Substitutions in a nanobody designed against a Halomonas plasmid-related protein

A tyrosine on a strand marks this site on the target, a plasmid-related protein from Halomonas. It shares the surface with a loop proline, several aliphatic side chains and two arginines. All structures and outcomes here are computed rather than measured, with each effect judged by how a structure prediction model scores the interface.

The target sequence is: MKDTKLSLEESLLNKYGPLLTMPQLADLLHRSPDGLRIALQSRQPYTEEINKAKLKIGRRVYFRASQIAELLNSDRLCGDRG

The starting nanobody is: QVKLQQSGGGLVQPGGSLRLSCAASESLSSFLSMGWYRQAPGNQRELVATIIIDGSTYYADSVKGRFTISRDNAKNTVYLQMNNLEPGDTAVYYCNLTRASDDGPPENYWGQGTQVTVSS

The predicted pose of the binder on its target:
Amino acid sequence: MKDTKLSLEESLLNKYGPLLTMPQLADLLHRSPDGLRIALQSRQPYTEEINKAKLKIGRRVYFRASQIAELLNSDRLCGDRG
Amino acid sequence: QVKLQQSGGGLVQPGGSLRLSCAASESLSSFLSMGWYRQAPGNQRELVATIIIDGSTYYADSVKGRFTISRDNAKNTVYLQMNNLEPGDTAVYYCNLTRASDDGPPENYWGQGTQVTVSS
């Protein structure tokens, strides 16, 4: 029997769907939604990568789950989350 | 009320092909994402393929190169072309469409499910 865990990408897509809301992303990163919103205004390497995953639809902000998973897997979000 | 009507599916030998269809009662342009999930007995529902409003597609690793998601906006229909089917693809397949909600996470709409069985 294969001890198969889903990839991080598949896990996020299964849990949240292809688009994360700000609260869902904040929960994933162990931040409050307001704390995350403020952090994303900064020009740090990790916040710039997260903002590349952002998708605005009117006033609503979503984040592409696939791109967030890629960032988490690459360790580009480690060590600089403040 | 959004209604999703699935069609396609059935019994097929390994290596065979099937195309699943999901017809929506509203324009596909009103949705943030369109996708296909599957659930085999004893397992949790898992994503198979999705296309989001910006045109990006994502596929589960187990189906990459074999499955293709597409849509026909004139028919309000989402398709899943499944080629080179394997016994591990046996599951109930559900289409899923999501739409923005004022009050929280996107609303999910699910089709009724279609059985796909791959057996020699």
């Amino acid at each position: 029997m294969k001890d198969t865990k889903l990839s991080l990408e598949e896990s996020l897509l299964n849990k949240y769907g292809p688009l994360l809301t700000m609260p869902q992303l904040a929960d994933l990163l162990h931040r409050s939604p307001d704390g995350l919103r403020i952090a994303l205004q900064s020009r740090q390497p990790y916040t710039e990568e997260i903002n590349k995953a952002k998708l605005k639809i009117g006033r609503r902000v979503y984040f592409r789950a696939s791109q967030i998973a890629e960032l988490l897997n690459s360790d580009r979000l480690c060590g600089d989350r403040g | 009320q959004v209604k999703l009507q699935q069609s396609g599916g059935g019994l097929v030998q390994p290596g065979g092909s099937l195309r699943l269809s999901c017809a929506a009662s509203e324009s596909l342009s009103s949705f943030l994402s369109m996708g296909w999930y599957r659930q085999a007995p004893g397992n949790q529902r898992e994503l198979v393929a999705t296309i989001i409003i910006d045109g990006s597609t994502y596929y589960a690793d187990s189906v990459k190169g074999r499955f293709t998601i597409s849509r026909d906006n004139a028919k309000n229909t989402v398709y899943l072309q499944m080629n080179n089917l394997e016994p591990g693809d046996t599951a109930v397949y559900y289409c899923n469409l999501t739409r923005a909600s004022d009050d929280g996470p996107p609303e999910n709409y699910w089709g009724q499910g279609t059985q796909v069985t791959v057996s020699s």

Numbering runs sequentially along each chain and follows no antibody scheme. At the start, the binder's CDR1 rests on target P18, I57 and Y62, CDR2 covers P18, L19, R64 and S66, and CDR3 reaches R60. Every substitution is in the binder, and each mutant is built on and compared with the running best, initially the starting design.

The first mutant, with L32->F and S33->K in CDR1 and G104->T in CDR3, is far inferior by the score. Binder L32 originally lies against target I57 and Y62, and S33 against P18, but the mutant cannot be placed reliably. Added bulk or charge may fit this nonpolar patch poorly.

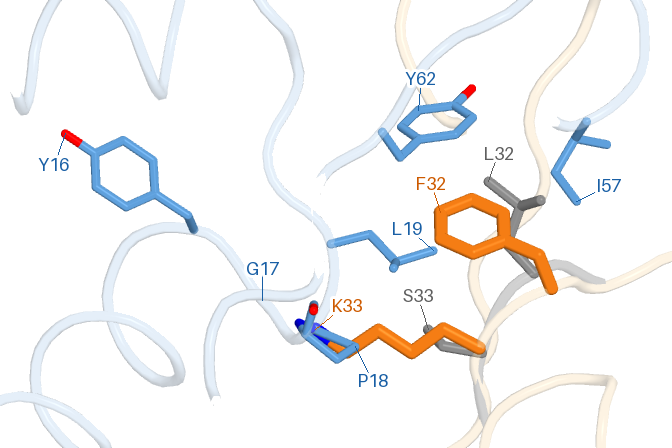
L32->F and S33->K are overlaid on the earlier pose near target P18, I57 and Y62, with old side chains gray, new ones orange and the target's blue. The close-ups each come from a single predicted structure, whose polar contacts are dashed; the description keeps to bonds found in a majority of the models.

Combining S33->T with CDR3 substitutions D102->F and P105->G gives an inferior score. Threonine adds target L19 to the P18 contact, while position 102 loses its salt bridge to target R60 and position 105 its faint touch on T21. The three effects cannot be separated here.

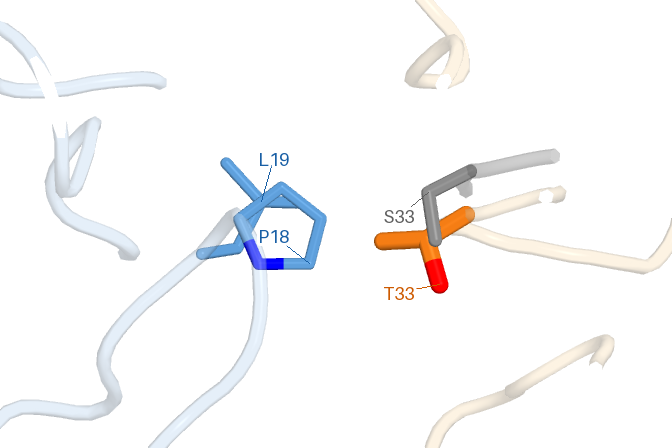
S33->T is shown beside target P18 and L19.

A100->Y in CDR3 leaves the score about level and is not kept. Alanine leans on target R60, whereas tyrosine lies against L19, T21 and Y62 and makes hydrogen bonds with L19 and R60. The contacts do not explain the lack of gain.

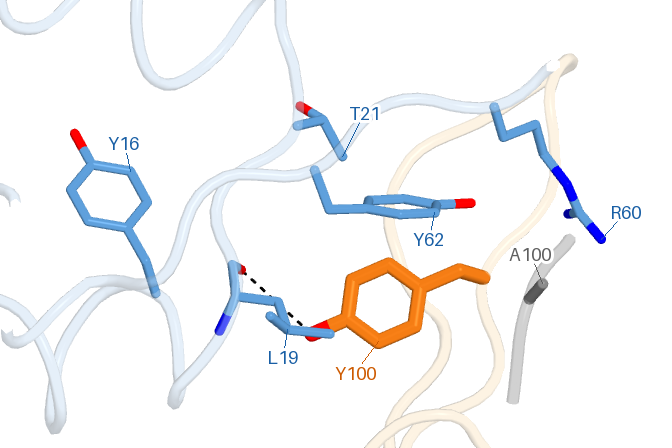
A100->Y is shown with target L19, T21, R60 and Y62.

With D54->L in CDR2, the design is far inferior by the score. Aspartate forms a salt bridge with target R64, which leucine cannot do, and no dependable arrangement of the complex emerges.

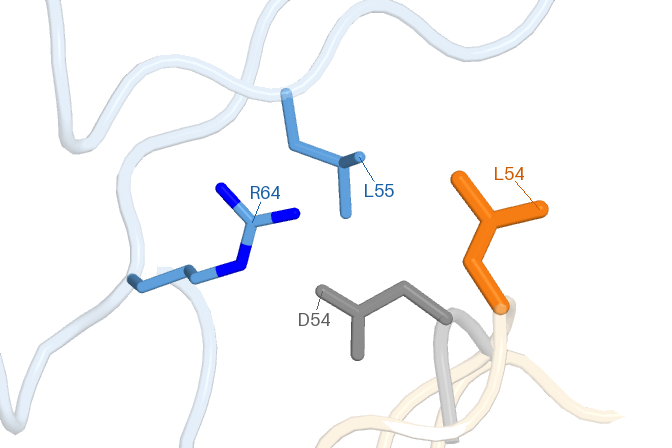
D54->L is shown near target L55 and R64.

D54->N is inferior by the score. Asparagine has a similar size and touches target L55, but the salt bridge to R64 is gone. Together with the leucine result, this suggests that the negative charge matters.

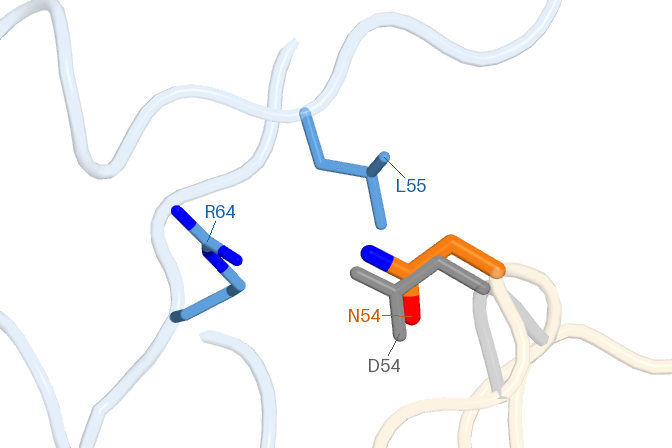
D54->N is shown near target L55 and R64.

A mutant spanning all three CDRs, with L32->I, Y58->F, D102->S and P106->E, is superior by the score and becomes the running best. Binder I32 keeps target I57 and Y62 and adds L19. F58 trades target S66 for the helix residues E9, E10 and L13. E106 presses on and hydrogen bonds to target Y62, which proline only grazes, and binder A100 now reaches that ring too. S102 gives up the salt bridge to target R60, so the broader packing may outweigh that loss.

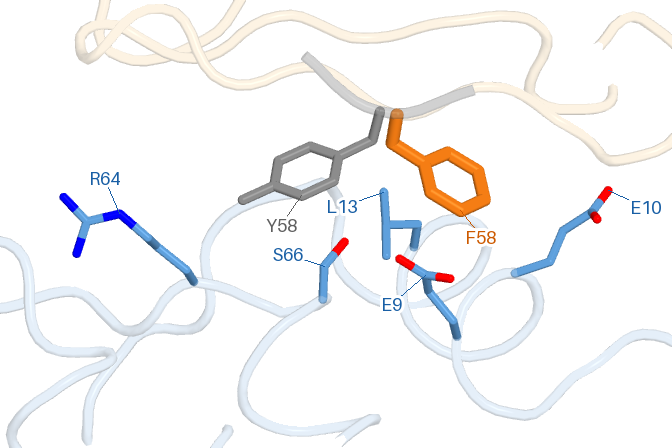
Y58->F is shown among target E9, E10, L13 and S66.

The CDR3 substitutions S101->Y, D103->E and G104->Q are together inferior by the score. Their own contacts with target R60 stay the same, but binder A100 moves from target Y62 to R60, and binder I52 loses target R64. The larger side chains may disturb the fit indirectly.

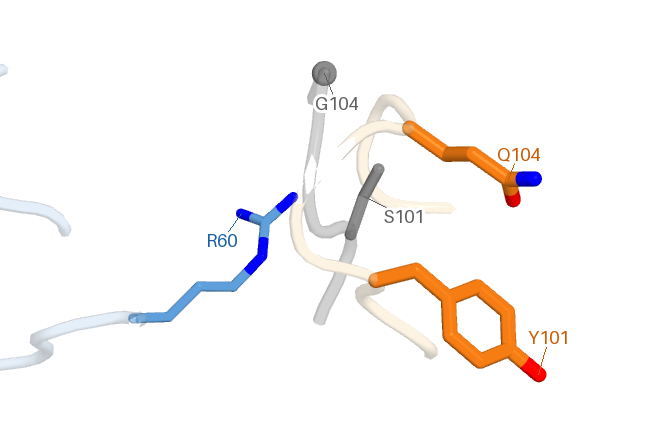
S101->Y and G104->Q are shown beside target R60.

A100->I yields a far inferior score. Alanine touches target Y62, and isoleucine adds I57 and R60, so lost contact is not the explanation. Since tyrosine is tolerated in the starting design, branching close to the backbone is a likelier problem than size alone.

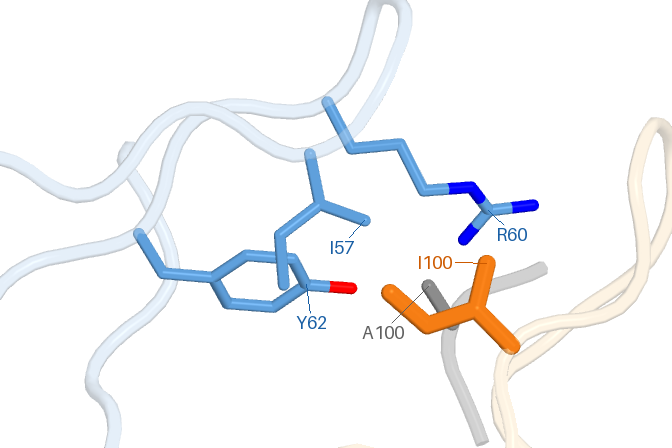
A100->I is shown with target I57, R60 and Y62.

I52->F in CDR2, with T98->I and E106->L in CDR3, is superior by the score, and all three enter the running best. Binder F52 retains target P18, L19 and R64 and extends to L55. I98 meets target P18, where threonine has no steady partner, and L106 gives up a hydrogen bond to target Y62 while lying against both Y62 and L19. Elsewhere, binder I32 gains target L55, framework Q44 hydrogen bonds to target N14, and framework D61 parts from the like-charged target E10. Fuller coverage of the hydrophobic patch plausibly explains the joint gain.

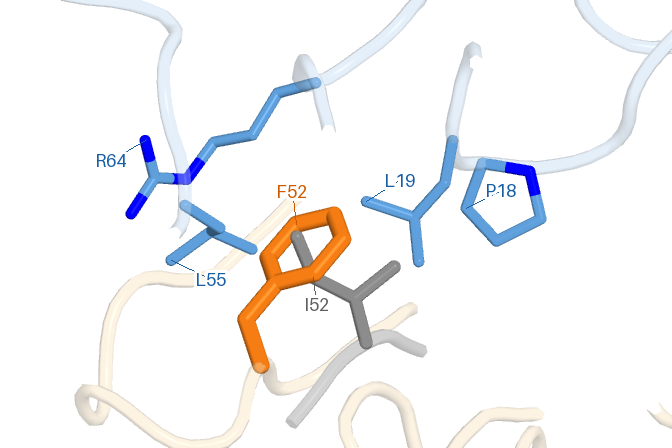
I52->F is shown against target P18, L19, L55 and R64.

By the score, A100->D is inferior. Aspartate keeps alanine's contact with target Y62 and adds a hydrogen bond to it, a contact with I57 and a salt bridge to R60. However, binder G104 loses its backbone hydrogen bond to target Y62. That loss, or the cost of partly burying a charge, may outweigh the gains.

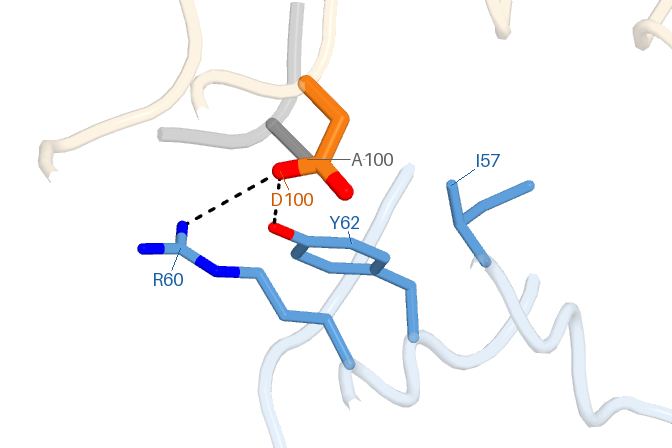
A100->D is shown with target I57, R60 and Y62.

The mutant with F52->E, S102->R, D103->N and L106->V is far inferior by the score, and its placement on the target is uncertain. Glutamate brings a charge to where the ring covers target P18, L19 and L55, and valine has less reach toward L19 and Y62. Arginine at 102 might also repel target R60.

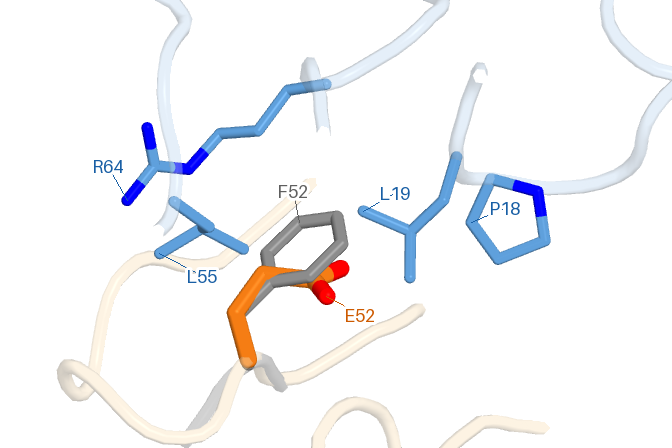
F52->E is overlaid on the earlier pose near target P18, L19, L55 and R64.

Together, I32->F, S56->D and S102->G give a far inferior score. In the running best, I32 sits among target L19, L55, I57 and Y62, S56 in CDR2 hydrogen bonds to target R64, and S102 has a backbone hydrogen bond with target R60. The mutant finds no clear orientation. This happens in both mutants with phenylalanine at 32, hinting that the ring is too bulky, though neither isolates it.

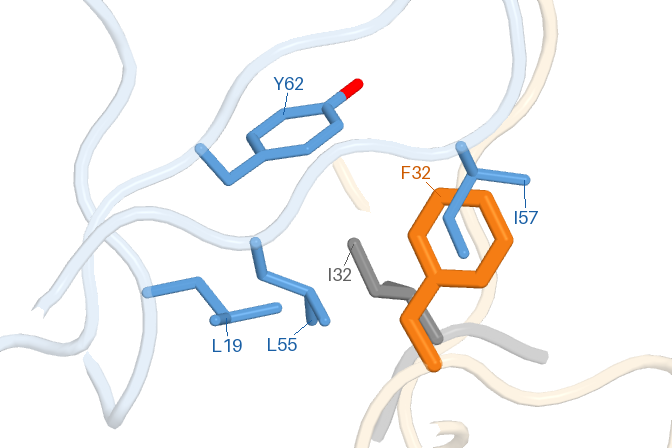
I32->F is shown among target L19, L55, I57 and Y62.

The combination of I32->V, F52->L, D54->E and G104->M is far inferior by the score. Binder V32 keeps only target L19, and L52 loses target L19 and L55. E54 preserves the salt bridge to target R64 but leaves L55, while the backbone hydrogen bond at 104 moves from target Y62 to R60. The nanobody settles differently, possibly because the smaller side chains at 32 and 52 underfill the patch.

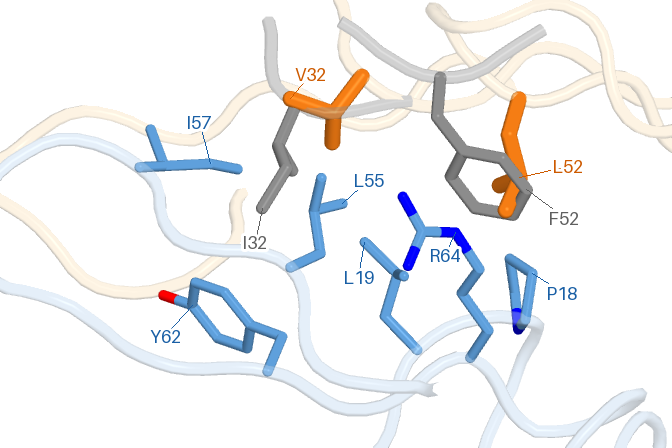
F52->L and I32->V are shown with target P18, L19, L55, I57, Y62 and R64.

P105->G alone earns a superior score and joins the running best. Proline only brushes target Y62, whereas glycine forms a backbone hydrogen bond with it. A backbone hydrogen bond to target R60 also passes from binder S102 to A100. Glycine's flexibility and free amide hydrogen probably help CDR3 lie along the strand. Its earlier appearance in an inferior mutant suggests that the surrounding sequence matters.

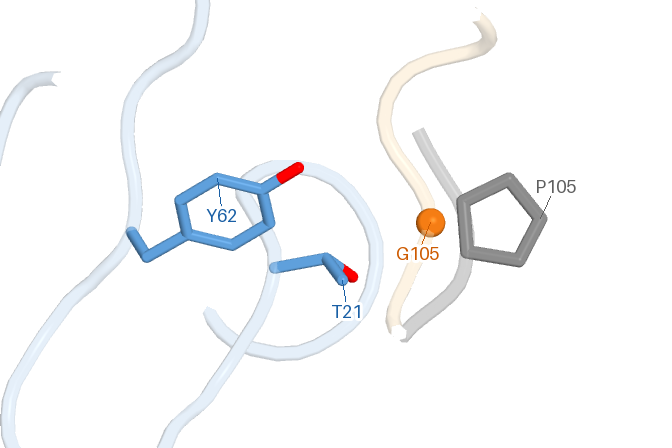
P105->G is shown beside target T21 and Y62.

With F58->S, G104->W and G105->L, the score is far inferior. Serine hydrogen bonds to target S66 but gives up the ring's packing against E9, L13 and S66. Both glycines' backbone hydrogen bonds to target Y62 disappear, with tryptophan only skimming the surface and leucine finding no lasting partner. Either loss could contribute.

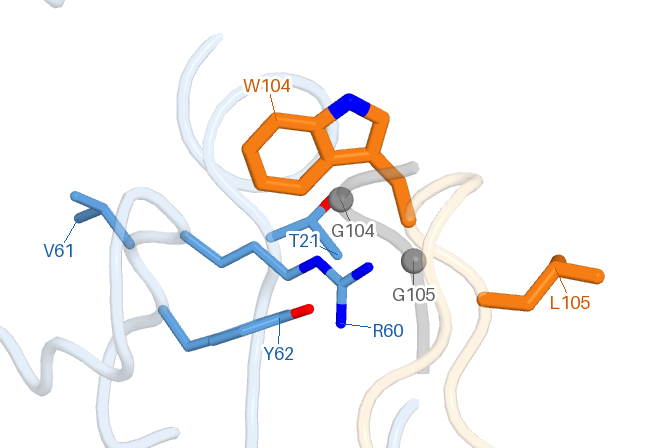
G104->W and G105->L are shown near target T21, R60, V61 and Y62.

F58->Y is about equal by the score, and phenylalanine stays. Tyrosine loses target E9 but still lies against L13 and S66, so either ring appears to serve.

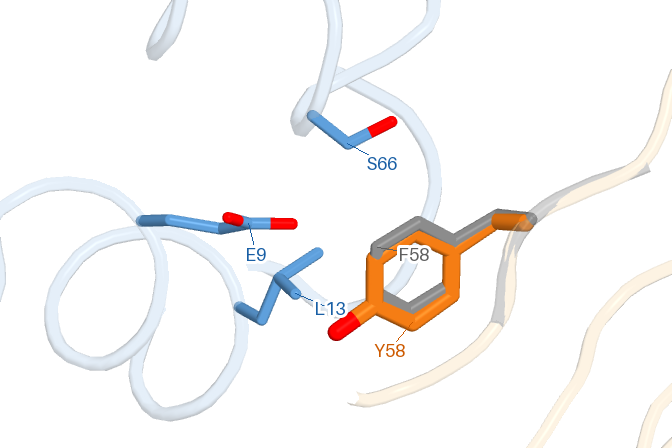
F58->Y is shown with target E9, L13 and S66.

S102->F leaves the score essentially unchanged and is not kept. Both side chains only graze target R60, which suggests a peripheral position. Binder F58 loses its contact with target E9 at no evident cost.

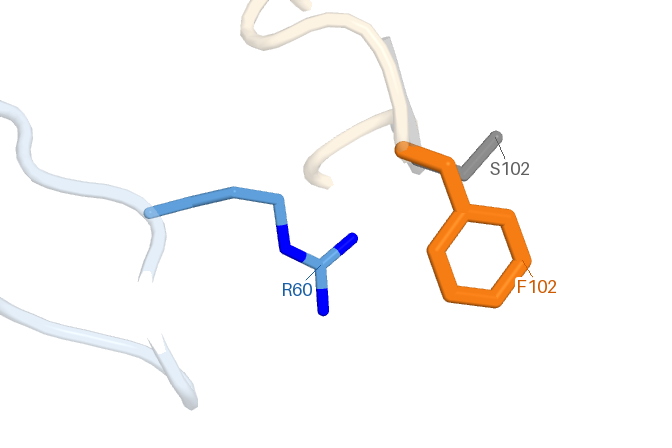
S102->F is shown beside target R60.

The best design overall carries L32->I, I52->F, Y58->F, T98->I, D102->S, P105->G and P106->L. It is far superior to the start by the score, and its interface is predicted with confidence.

Its sequence is: QVKLQQSGGGLVQPGGSLRLSCAASESLSSFISMGWYRQAPGNQRELVATIFIDGSTFYADSVKGRFTISRDNAKNTVYLQMNNLEPGDTAVYYCNLIRASSDGGLENYWGQGTQVTVSS

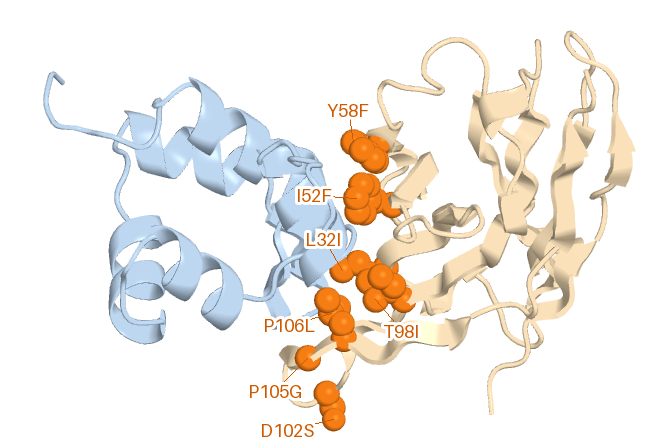
The final complex is shown with the target pale blue, the binder pale orange and side chains that differ from the start as orange spheres.

The predictions favor a binder that covers target P18, L19, L55, I57 and Y62 with well-fitted hydrophobic side chains: isoleucine at 32 and 98, phenylalanine at 52 and leucine at 106, although none of these is tested alone. They also favor aspartate at 54 opposite target R64, an aromatic ring at 58 against target L13, and glycines at 104 and 105 for backbone hydrogen bonds with target Y62. Alanine suffices at 100, and position 102 accepts serine or phenylalanine with no salt bridge to target R60. The clearest things to avoid are removing the charge at 54 and placing isoleucine or aspartate at 100. Less directly, the combined mutants argue against a larger or smaller side chain at 32, a smaller or charged one at 52, and bulk at 104 and 105.